A nanobody against the FecR C-terminal domain: substitutions at the modelled interface

The surface in question is a mixed one: exposed strand edges, a neighbouring helix, and a loop that brings greasy side chains up beside polar backbone. It belongs to a bacterial FecR C-terminal domain-containing protein, and the binder is a nanobody, which covers this patch largely with its second and third complementarity-determining loops, CDR2 and CDR3. FecR proteins are best known for relaying iron-uptake signals across the bacterial inner membrane.

Target, FecR C-terminal domain-containing protein: MEYISWKDGYMQLNKATLTDVLKKIGRYYNIEFNYDAALNLQDQTCSGKLFLSDNLNDVLESFSKMTFLEYITMNDGVIYIDRPGKL

Starting nanobody: QVQLQESGGGLEQAGDSLRLSCAASGLTLSTYSMGWFRQAPGKEREFVAYIDPSGDFDYYTNSVKGRFTISRDNAKNTVYLQMNSLKPEDTAVYYCARKEYYSSSGSSRSVVYWGQGTQVTVSS

Predicted starting complex, target first:
Amino acid sequence: MEYISWKDGYMQLNKATLTDVLKKIGRYYNIEFNYDAALNLQDQTCSGKLFLSDNLNDVLESFSKMTFLEYITMNDGVIYIDRPGKL
Amino acid sequence: QVQLQESGGGLEQAGDSLRLSCAASGLTLSTYSMGWFRQAPGKEREFVAYIDPSGDFDYYTNSVKGRFTISRDNAKNTVYLQMNSLKPEDTAVYYCARKEYYSSSGSSRSVVYWGQGTQVTVSS
């Protein structure tokens, strides 16, 4: 059963799509992500724990460490996501 | 010089199982995120599976979900891909990958080191 649930300081992920994970992060921190549909993140699922904190950058670093994805925060506040070497 | 070496590829029938291994000489894998990618003839290399250093976090492309399992044995410095219920569409060269992560304020960067590849062929 695929799900995302929130627990004491982390999201518990069970075969959650990467797009759903990013949506949850975006809603929780009120931020916008931008990424190319060619990444097919809706076709990739993950399981495990993603630790959350008051510091968004810590969460983004954790997400990046736990995936083959990179991020960069642009001047407009939008977070761009892509494969290694693409940003 | 660090080299990742895949092994365990071969010719299989549809429905069979196969386990790939990835090991390195002169390099510890246990502190790195590891993954498997595959490349079918005439296609771009595509992501298959990923596991974090502790084995607590993994993710898969949907086409292998429920059939393939990535795992690691840090004592043997080895990463595995267990492939069950093989399909002809799984035919490809399979590559092991090691991710090195770097961060800076407001961004992240990774360098990926690739293995040499092992051929998996699945006939119907």

Residues are numbered sequentially along each chain as shown, not by an antibody scheme. On the target, the strands contribute Leu13, Gln44 to Lys49 and Glu70 to Thr73; the helices contribute Leu18, Asn57, Glu61 and Ser64 to Met66; and Thr67 to Leu69 form the loop between helix and strand. The structures, contacts and outcomes below all come from computation, so every effect on binding is a prediction and none has been measured. The incumbent is the best design so far; each new design started from it and replaced it only by scoring above it. The starting nanobody, the first incumbent, could not be placed on the target with confidence.

1. The first design carried p.Tyr59Ile, in CDR2. With no reliable placement of the starting nanobody, nothing certain could be said about what Tyr59 had touched. The design scored far above the incumbent and took its place. In the new model, Ile59 lay against target residues Gln44, Cys46 and Thr67. A compact, greasy side chain probably suits this partly nonpolar spot better than a larger phenol, although the missing earlier pose prevents a direct comparison.

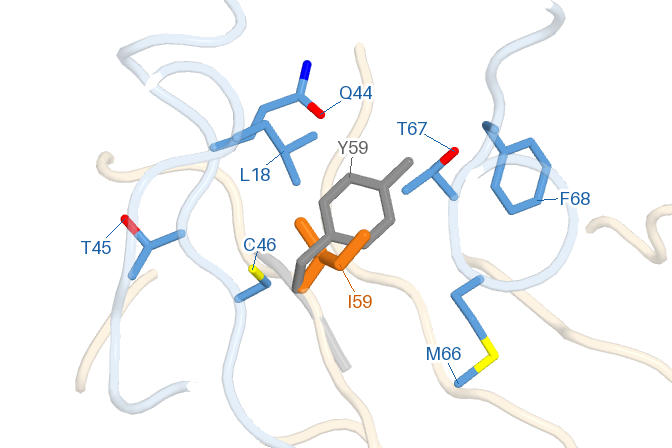
Close-up of p.Tyr59Ile, with the old side chain gray, the new one orange, and target residues including Leu18, Gln44, Cys46 and Thr67 blue. Each close-up shows one of several predicted models, with close polar atoms joined by dashes; only those that persist from model to model count as bonds in the text.

2. Next came p.Tyr50Val + p.Phe57Tyr, both in CDR2. Tyr50 had packed against target Met66, Thr67 and Phe68, and its side chain had hydrogen-bonded to the backbone of Thr67. Phe57 had rested on Leu13, Cys46, Ser47, Gly48, Lys49 and Met66. Computed binding went down sharply, and the incumbent stayed. Val50 kept only Phe68, while Tyr57 lost Leu13, Cys46 and Ser47 but gained a hydrogen bond to the backbone of Lys49. Nearby, the binder's Asn62 lost its hydrogen bond to Thr45, and new contacts from Thr61 to Asp43 and from Lys65 to the target's Lys15 did not rescue the score. Valine is smaller and cannot replace tyrosine's hydrogen bond, but this pair could not show which substitution did the harm.

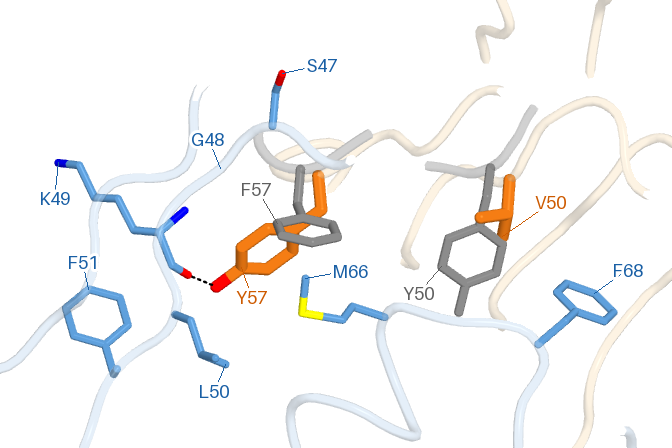
Close-up of p.Tyr50Val + p.Phe57Tyr near target residues Gly48, Lys49, Met66 and Phe68.

3. Two CDR3 positions changed together in p.Ala97Arg + p.Lys99Ile. Ala97 had made no lasting contact with the target. Lys99 had packed on Phe68, and its side chain had hydrogen-bonded to the backbones of Ser64, Thr67 and Leu69. The pair was predicted to be very harmful, and the incumbent was kept. The model no longer gave a trustworthy placement, so no new contacts can be described. Isoleucine cannot make lysine's hydrogen bonds, which may have contributed, but the part played by Arg97 remained open.

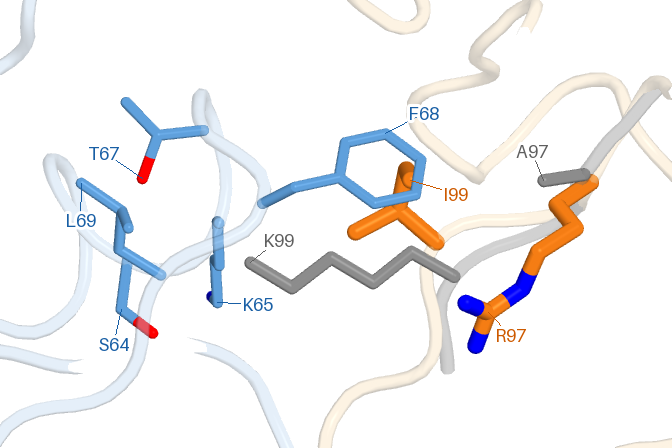
Close-up of p.Ala97Arg + p.Lys99Ile, laid onto the earlier design's pose, near target residues Ser64, Thr67, Phe68 and Leu69.

4. The design with p.Tyr50Arg returned to CDR2 alone. The incumbent's Tyr50 still packed on target Met66, Thr67 and Phe68 and hydrogen-bonded to the backbone of Thr67. This design scored far below the incumbent, which was retained. Arg50 still packed on Met66 and Phe68 and hydrogen-bonded to the backbones of the target's Lys65 and Met66, but it lost Thr67. The binder's Asp52 also lost Met66, and Ile59 lost Gln44. New hydrogen bonds evidently did not compensate in the prediction, perhaps because a charged chain is a poor substitute for an aromatic ring beside Phe68.

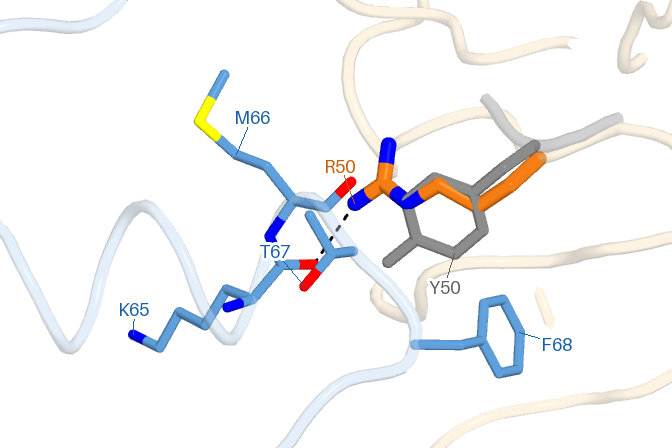
Close-up of p.Tyr50Arg near target residues Lys65, Met66, Thr67 and Phe68.

5. The same CDR2 substitution then appeared with one in CDR3, as p.Tyr50Arg + p.Ser103Pro. Tyr50 had the contacts just described, and Ser103 only grazed target Glu61. Again the score fell far below that of the incumbent, which did not change. Arg50 made the same contacts as in the previous design, and Pro103 still only grazed Glu61. Hydrogen bonds appeared from the backbone of Tyr60 to Thr45 and from Thr61 to the backbone of Asp43, while Asn62 and the binder's Lys65 lost contacts with Thr45. Loss of the aromatic ring at position 50 could again explain the drop, since Arg50 alone had been strongly unfavourable; the effect of Pro103 was not isolated.

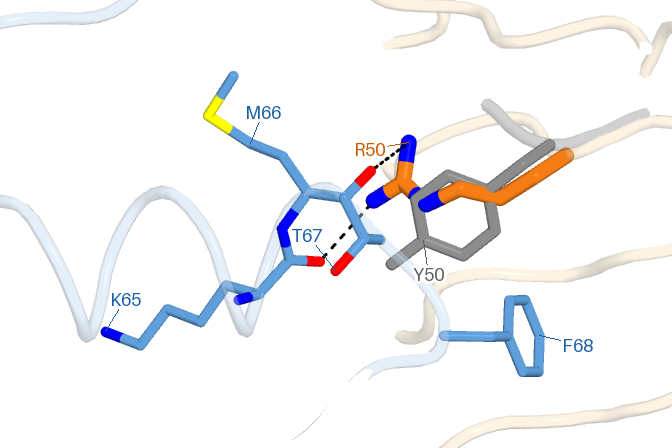
Close-up of p.Tyr50Arg, from the design that also carried p.Ser103Pro, near target residues Lys65, Met66, Thr67 and Phe68.

6. In CDR3, p.Lys99Pro replaced the lysine that packed on Phe68 and hydrogen-bonded to the backbones of Ser64, Thr67 and Leu69. It was predicted to be very harmful, leaving the incumbent in place. No reliable pose emerged, so the new side chain's surroundings are unknown. A likely factor is that proline has no charged amine with which to replace lysine's hydrogen bonds.

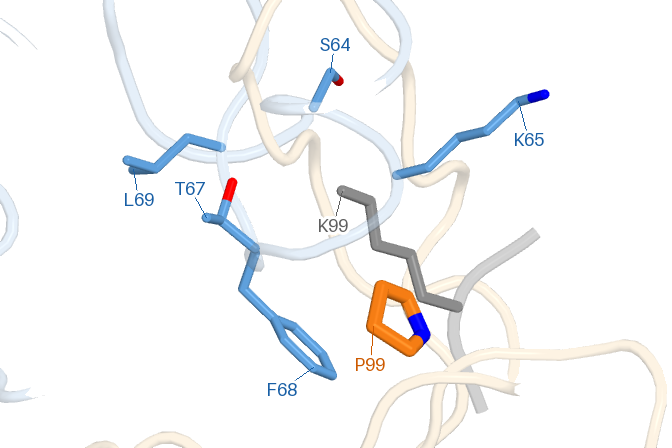
Close-up of p.Lys99Pro, laid onto the earlier design's pose, near target residues Ser64, Thr67, Phe68 and Leu69.

7. The substitution p.Ser108Leu lay further along CDR3. Ser108 had packed on target Tyr71, paired with it backbone to backbone, and used its side chain to hydrogen-bond to Ser64 and to the backbone of Tyr71. The design was predicted to be harmless, scoring level with the incumbent, which was kept. Leu108 preserved the backbone pairing and packed on Glu61, Ser64, the target's Lys65 and Tyr71. Phe47 gained contact with Phe68, and Arg109 gained a salt bridge with Glu70 and a hydrogen bond to the backbone of Leu87, while Asp52 lost Met66 and Tyr101 lost Ser64. Broader nonpolar packing may have offset the lost side-chain hydrogen bonds.

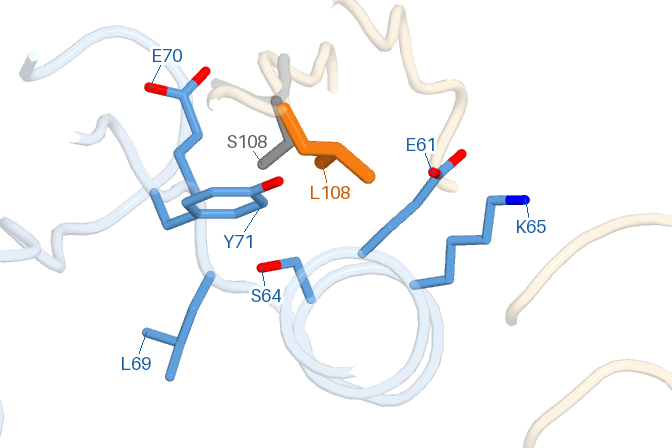
Close-up of p.Ser108Leu near target residues Glu61, Ser64, Lys65 and Tyr71.

8. At another CDR3 position, p.Gly106His was introduced. Gly106 had paired backbone to backbone with target Thr73 and had made a further backbone hydrogen bond to that residue's side chain. Computed binding was essentially unchanged, so the incumbent stayed. His106 kept the backbone pairing but not the second hydrogen bond, and Asp52 no longer packed on Met66. The surviving backbone pairing, which does not depend on the side chain, may explain the tolerance.

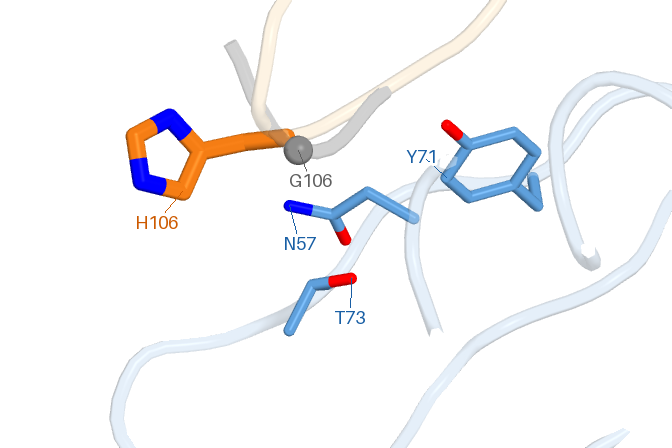
Close-up of p.Gly106His near target residues Asn57, Tyr71 and Thr73.

9. With p.Lys99Ala, the CDR3 lysine that packed on Phe68 and hydrogen-bonded to the backbones of Ser64, Thr67 and Leu69 was shortened to a methyl group. Computed binding went down by a large margin, and the incumbent survived. The nanobody moved on the target, and Ala99 found no stable contact. Asp52 lost Met66, Ile59 lost Gln44, and Asn62 lost its hydrogen bond to Thr45. Alanine is too small and nonpolar to replace lysine's contacts, which probably weakened the predicted fit.

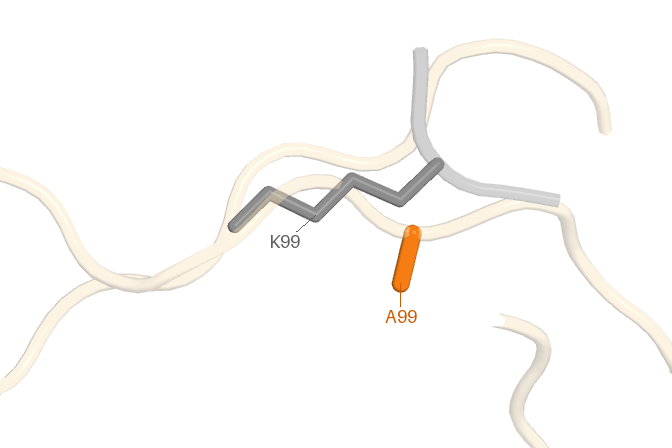
Close-up of p.Lys99Ala, with the old binder laid onto the new pose and no target residue close enough to be drawn.

10. This design joined CDR1 to CDR3 with p.Leu29Ile + p.Tyr101Val. Leu29 had no steady contact with the target, whereas Tyr101 had packed on target Glu61, Ser64 and Lys65. The pair scored above the incumbent and replaced it, so both substitutions were carried forward. Ile29 still made no steady contact, and Val101 kept only the target's Lys65. Asp52 lost Met66, but the binder's Lys65 gained a salt bridge with target Glu2. That attraction between opposite charges may have helped; the contacts do not otherwise explain the gain, nor can it be divided between the two substitutions.

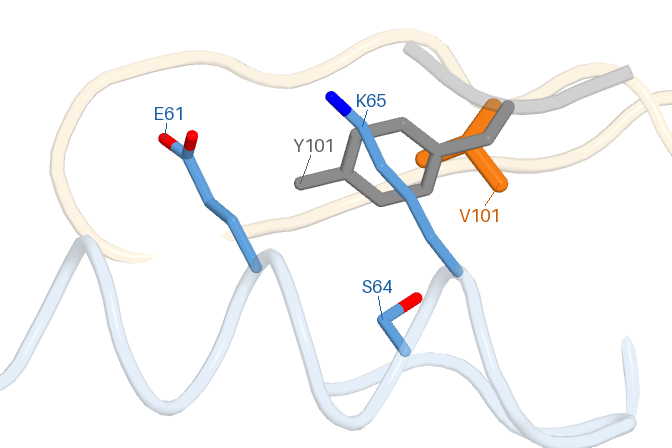
Close-up of p.Tyr101Val, from the design that also carried p.Leu29Ile, near target residues Glu61, Ser64 and Lys65.

11. On this new background, p.Tyr50Trp altered CDR2. Tyr50 had packed on target Met66, Thr67 and Phe68 and hydrogen-bonded to the backbone of Thr67. Computed binding went up, and the design became the incumbent. Trp50 kept the hydrogen bond and the packing on Thr67 and Phe68, though not its own contact with Met66. Asp52 now packed on Met66 instead, while Phe57 lost Lys49. A larger aromatic surface that can still hydrogen-bond plausibly suits this mixed patch.

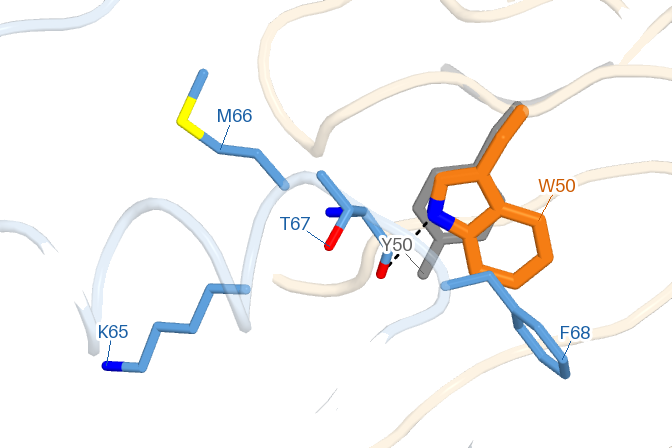
Close-up of p.Tyr50Trp near target residues Met66, Thr67 and Phe68.

12. In CDR3, p.Gly106Ser was tested against an incumbent whose Gly106 made both the backbone pairing with Thr73 and the extra backbone hydrogen bond to its side chain. The score was level with the incumbent's, and nothing was carried forward. Ser106 retained the pairing and lost the extra bond, while the backbone of neighbouring Ser105 gained a hydrogen bond to target Asn57. The retained pairing may again account for the neutral result.

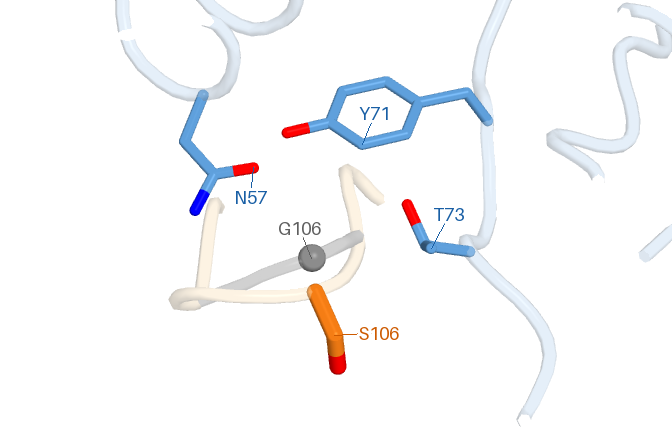
Close-up of p.Gly106Ser near target residues Asn57, Tyr71 and Thr73.

13. Next door, p.Ser107Phe replaced a small CDR3 side chain that packed on target Ile72. This too was predicted to be harmless, neither raising nor lowering the score appreciably, and the incumbent held. Phe107 still packed on Ile72, and the side chain of Ser105 gained a hydrogen bond to Asn57. The added aromatic bulk reached no further target residue, which may be why it brought no clear benefit.

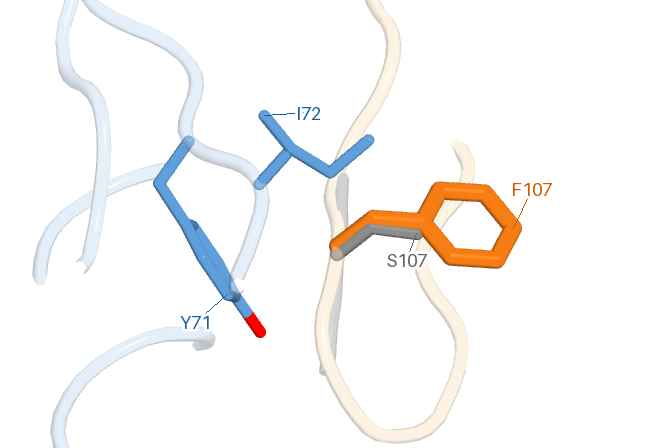
Close-up of p.Ser107Phe near target residues Tyr71 and Ile72.

14. The substitution p.Ser105Asp put a negative charge in CDR3 where Ser105 had only brushed against target Asn57. Predicted binding stayed about where it was, as did the incumbent. Asp105 formed a hydrogen bond to Asn57. One added polar contact seems to have been worth little here, perhaps because aspartate must give up favourable contact with water to make it.

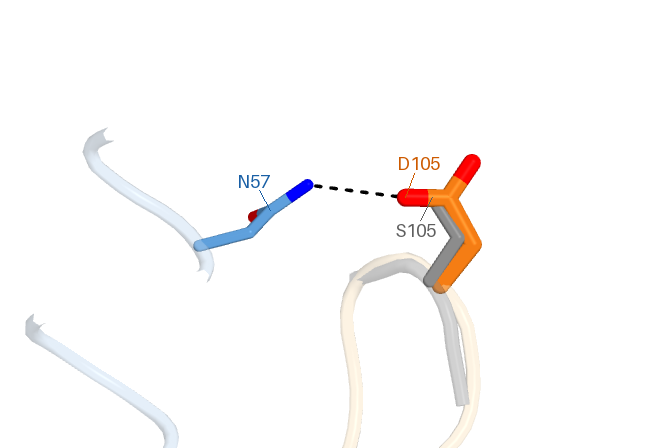
Close-up of p.Ser105Asp near target residue Asn57.

15. CDR2 and CDR3 changed together in p.Phe57Lys + p.Gly106Arg. Phe57 had packed on target Leu13, Cys46, Gly48 and Met66, while Gly106 had made its two backbone hydrogen bonds with Thr73. The design scored far below the incumbent, which remained. The binder shifted: Lys57 had no steady contact, and Arg106 only skimmed Thr73. Asp52 lost Met66, Asp58 lost its backbone pairing with Ser47, and Ile59 lost Leu18. A charged lysine is poorly matched to the nonpolar surroundings of Phe57, but Arg106 may also have contributed.

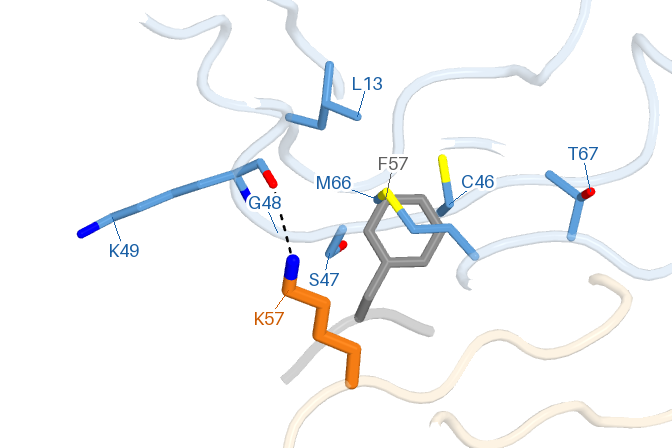
Close-up of p.Phe57Lys, from the design that also carried p.Gly106Arg, near target residues Leu13, Cys46, Gly48 and Met66.

16. In CDR2, p.Asp58Thr removed a negative charge from a residue that paired backbone to backbone with target Ser47. The outcome was again neutral, and the incumbent was unchanged. Thr58 kept the same pairing. Since the recognised contact came from the backbone, the identity of the side chain probably mattered little.

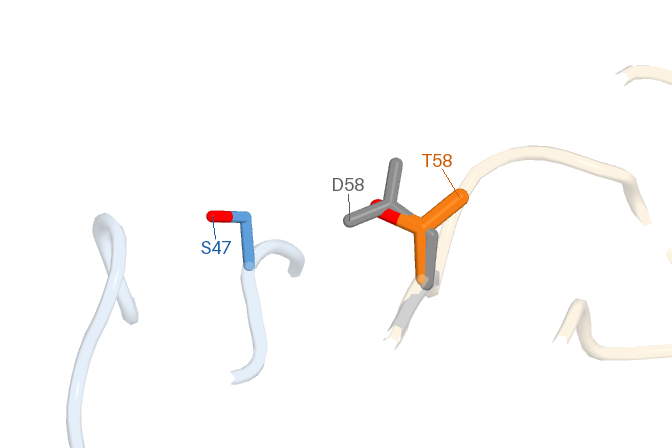
Close-up of p.Asp58Thr near target residue Ser47.

17. The substitution p.Phe57Tyr, seen earlier as half of a pair, was now made alone in CDR2. Phe57 had packed on target Leu13, Cys46, Gly48 and Met66. It was predicted to be very harmful, and the incumbent stayed. Tyr57 packed on Gly48, Lys49, Leu50 and Met66 and hydrogen-bonded to the backbone of Lys49, but lost Leu13 and Cys46. The added polar hydroxyl probably fits this greasy site poorly, and here no second substitution clouded the result.

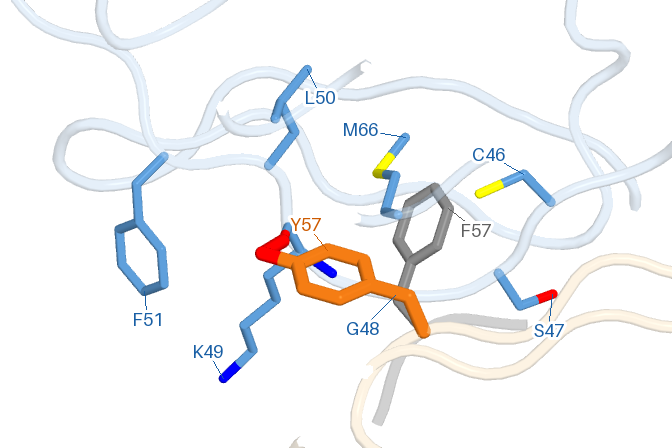
Close-up of p.Phe57Tyr near target residues Cys46, Gly48, Lys49, Leu50 and Met66.

18. Last came p.Lys99Leu in CDR3, at the lysine that packed on Phe68 and hydrogen-bonded to the backbones of Ser64, Thr67 and Leu69. The score dropped far below the incumbent's, and the substitution was not kept. Leu99 had no steady contact with the target, Trp50 lost its hydrogen bond to the backbone of Thr67, and Asp52 lost Met66. Leucine offers bulk but no polar group, so greasiness alone probably could not replace lysine here.

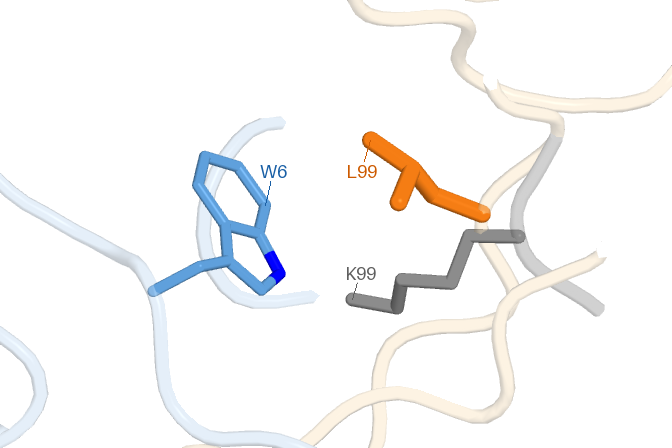
Close-up of p.Lys99Leu, with the old binder laid onto the new pose and target residue Trp6 drawn.

The overall best was therefore the design that had become the incumbent with p.Tyr50Trp. It carried p.Leu29Ile + p.Tyr50Trp + p.Tyr59Ile + p.Tyr101Val, scored far above the starting nanobody, and had a confidently modelled interface.

Final nanobody: QVQLQESGGGLEQAGDSLRLSCAASGLTISTYSMGWFRQAPGKEREFVAWIDPSGDFDIYTNSVKGRFTISRDNAKNTVYLQMNSLKPEDTAVYYCARKEVYSSSGSSRSVVYWGQGTQVTVSS

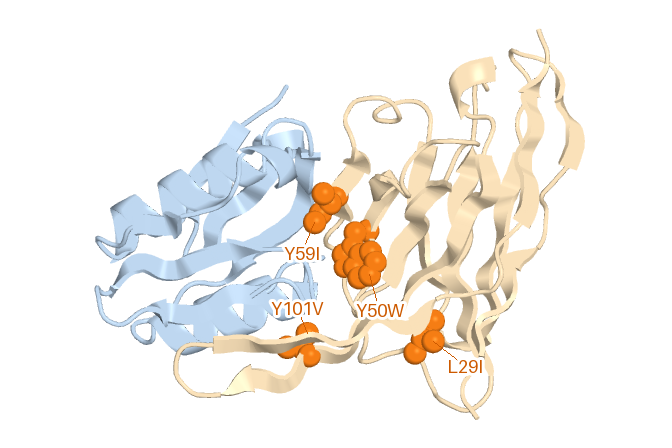
The whole final complex, with the target pale blue, the binder pale orange, and the side chains that differ from the start shown as orange spheres.

What this target wants from a binder, so far as the predictions go, is a few well-matched side chains supported by backbone pairing. At binder position 99 they favor lysine, which combines packing on Phe68 with hydrogen bonds to the backbone around it; alanine, leucine and proline each failed alone, and isoleucine failed alongside Arg97. At position 57 they favor phenylalanine against Leu13, Cys46, Gly48 and Met66. Even tyrosine was strongly unfavourable there, and lysine failed in a pair. Position 50 calls for an aromatic side chain that can also hydrogen-bond beside Thr67 and Phe68: tryptophan was preferred to tyrosine, arginine is best avoided, and valine fared badly in a pair. At position 59, isoleucine was strongly favored over tyrosine and packs on Leu18, Gln44, Cys46 and Thr67.

Positions 58, 106 and 108 pair through their backbones with Ser47, Thr73 and Tyr71, and the single substitutions tried there were tolerated. That tolerance should not be stretched to arginine at 106, which was tested only in a failing pair. Positions 105 and 107 also accepted change without clear gain. The benefit of Ile29 with Val101 is best treated as belonging to the pair. Overall, the predictions favor protecting Lys99 and Phe57, keeping a broad aromatic at 50 and a compact greasy residue at 59, and not assuming that an extra hydrogen bond will repay the loss of a good fit.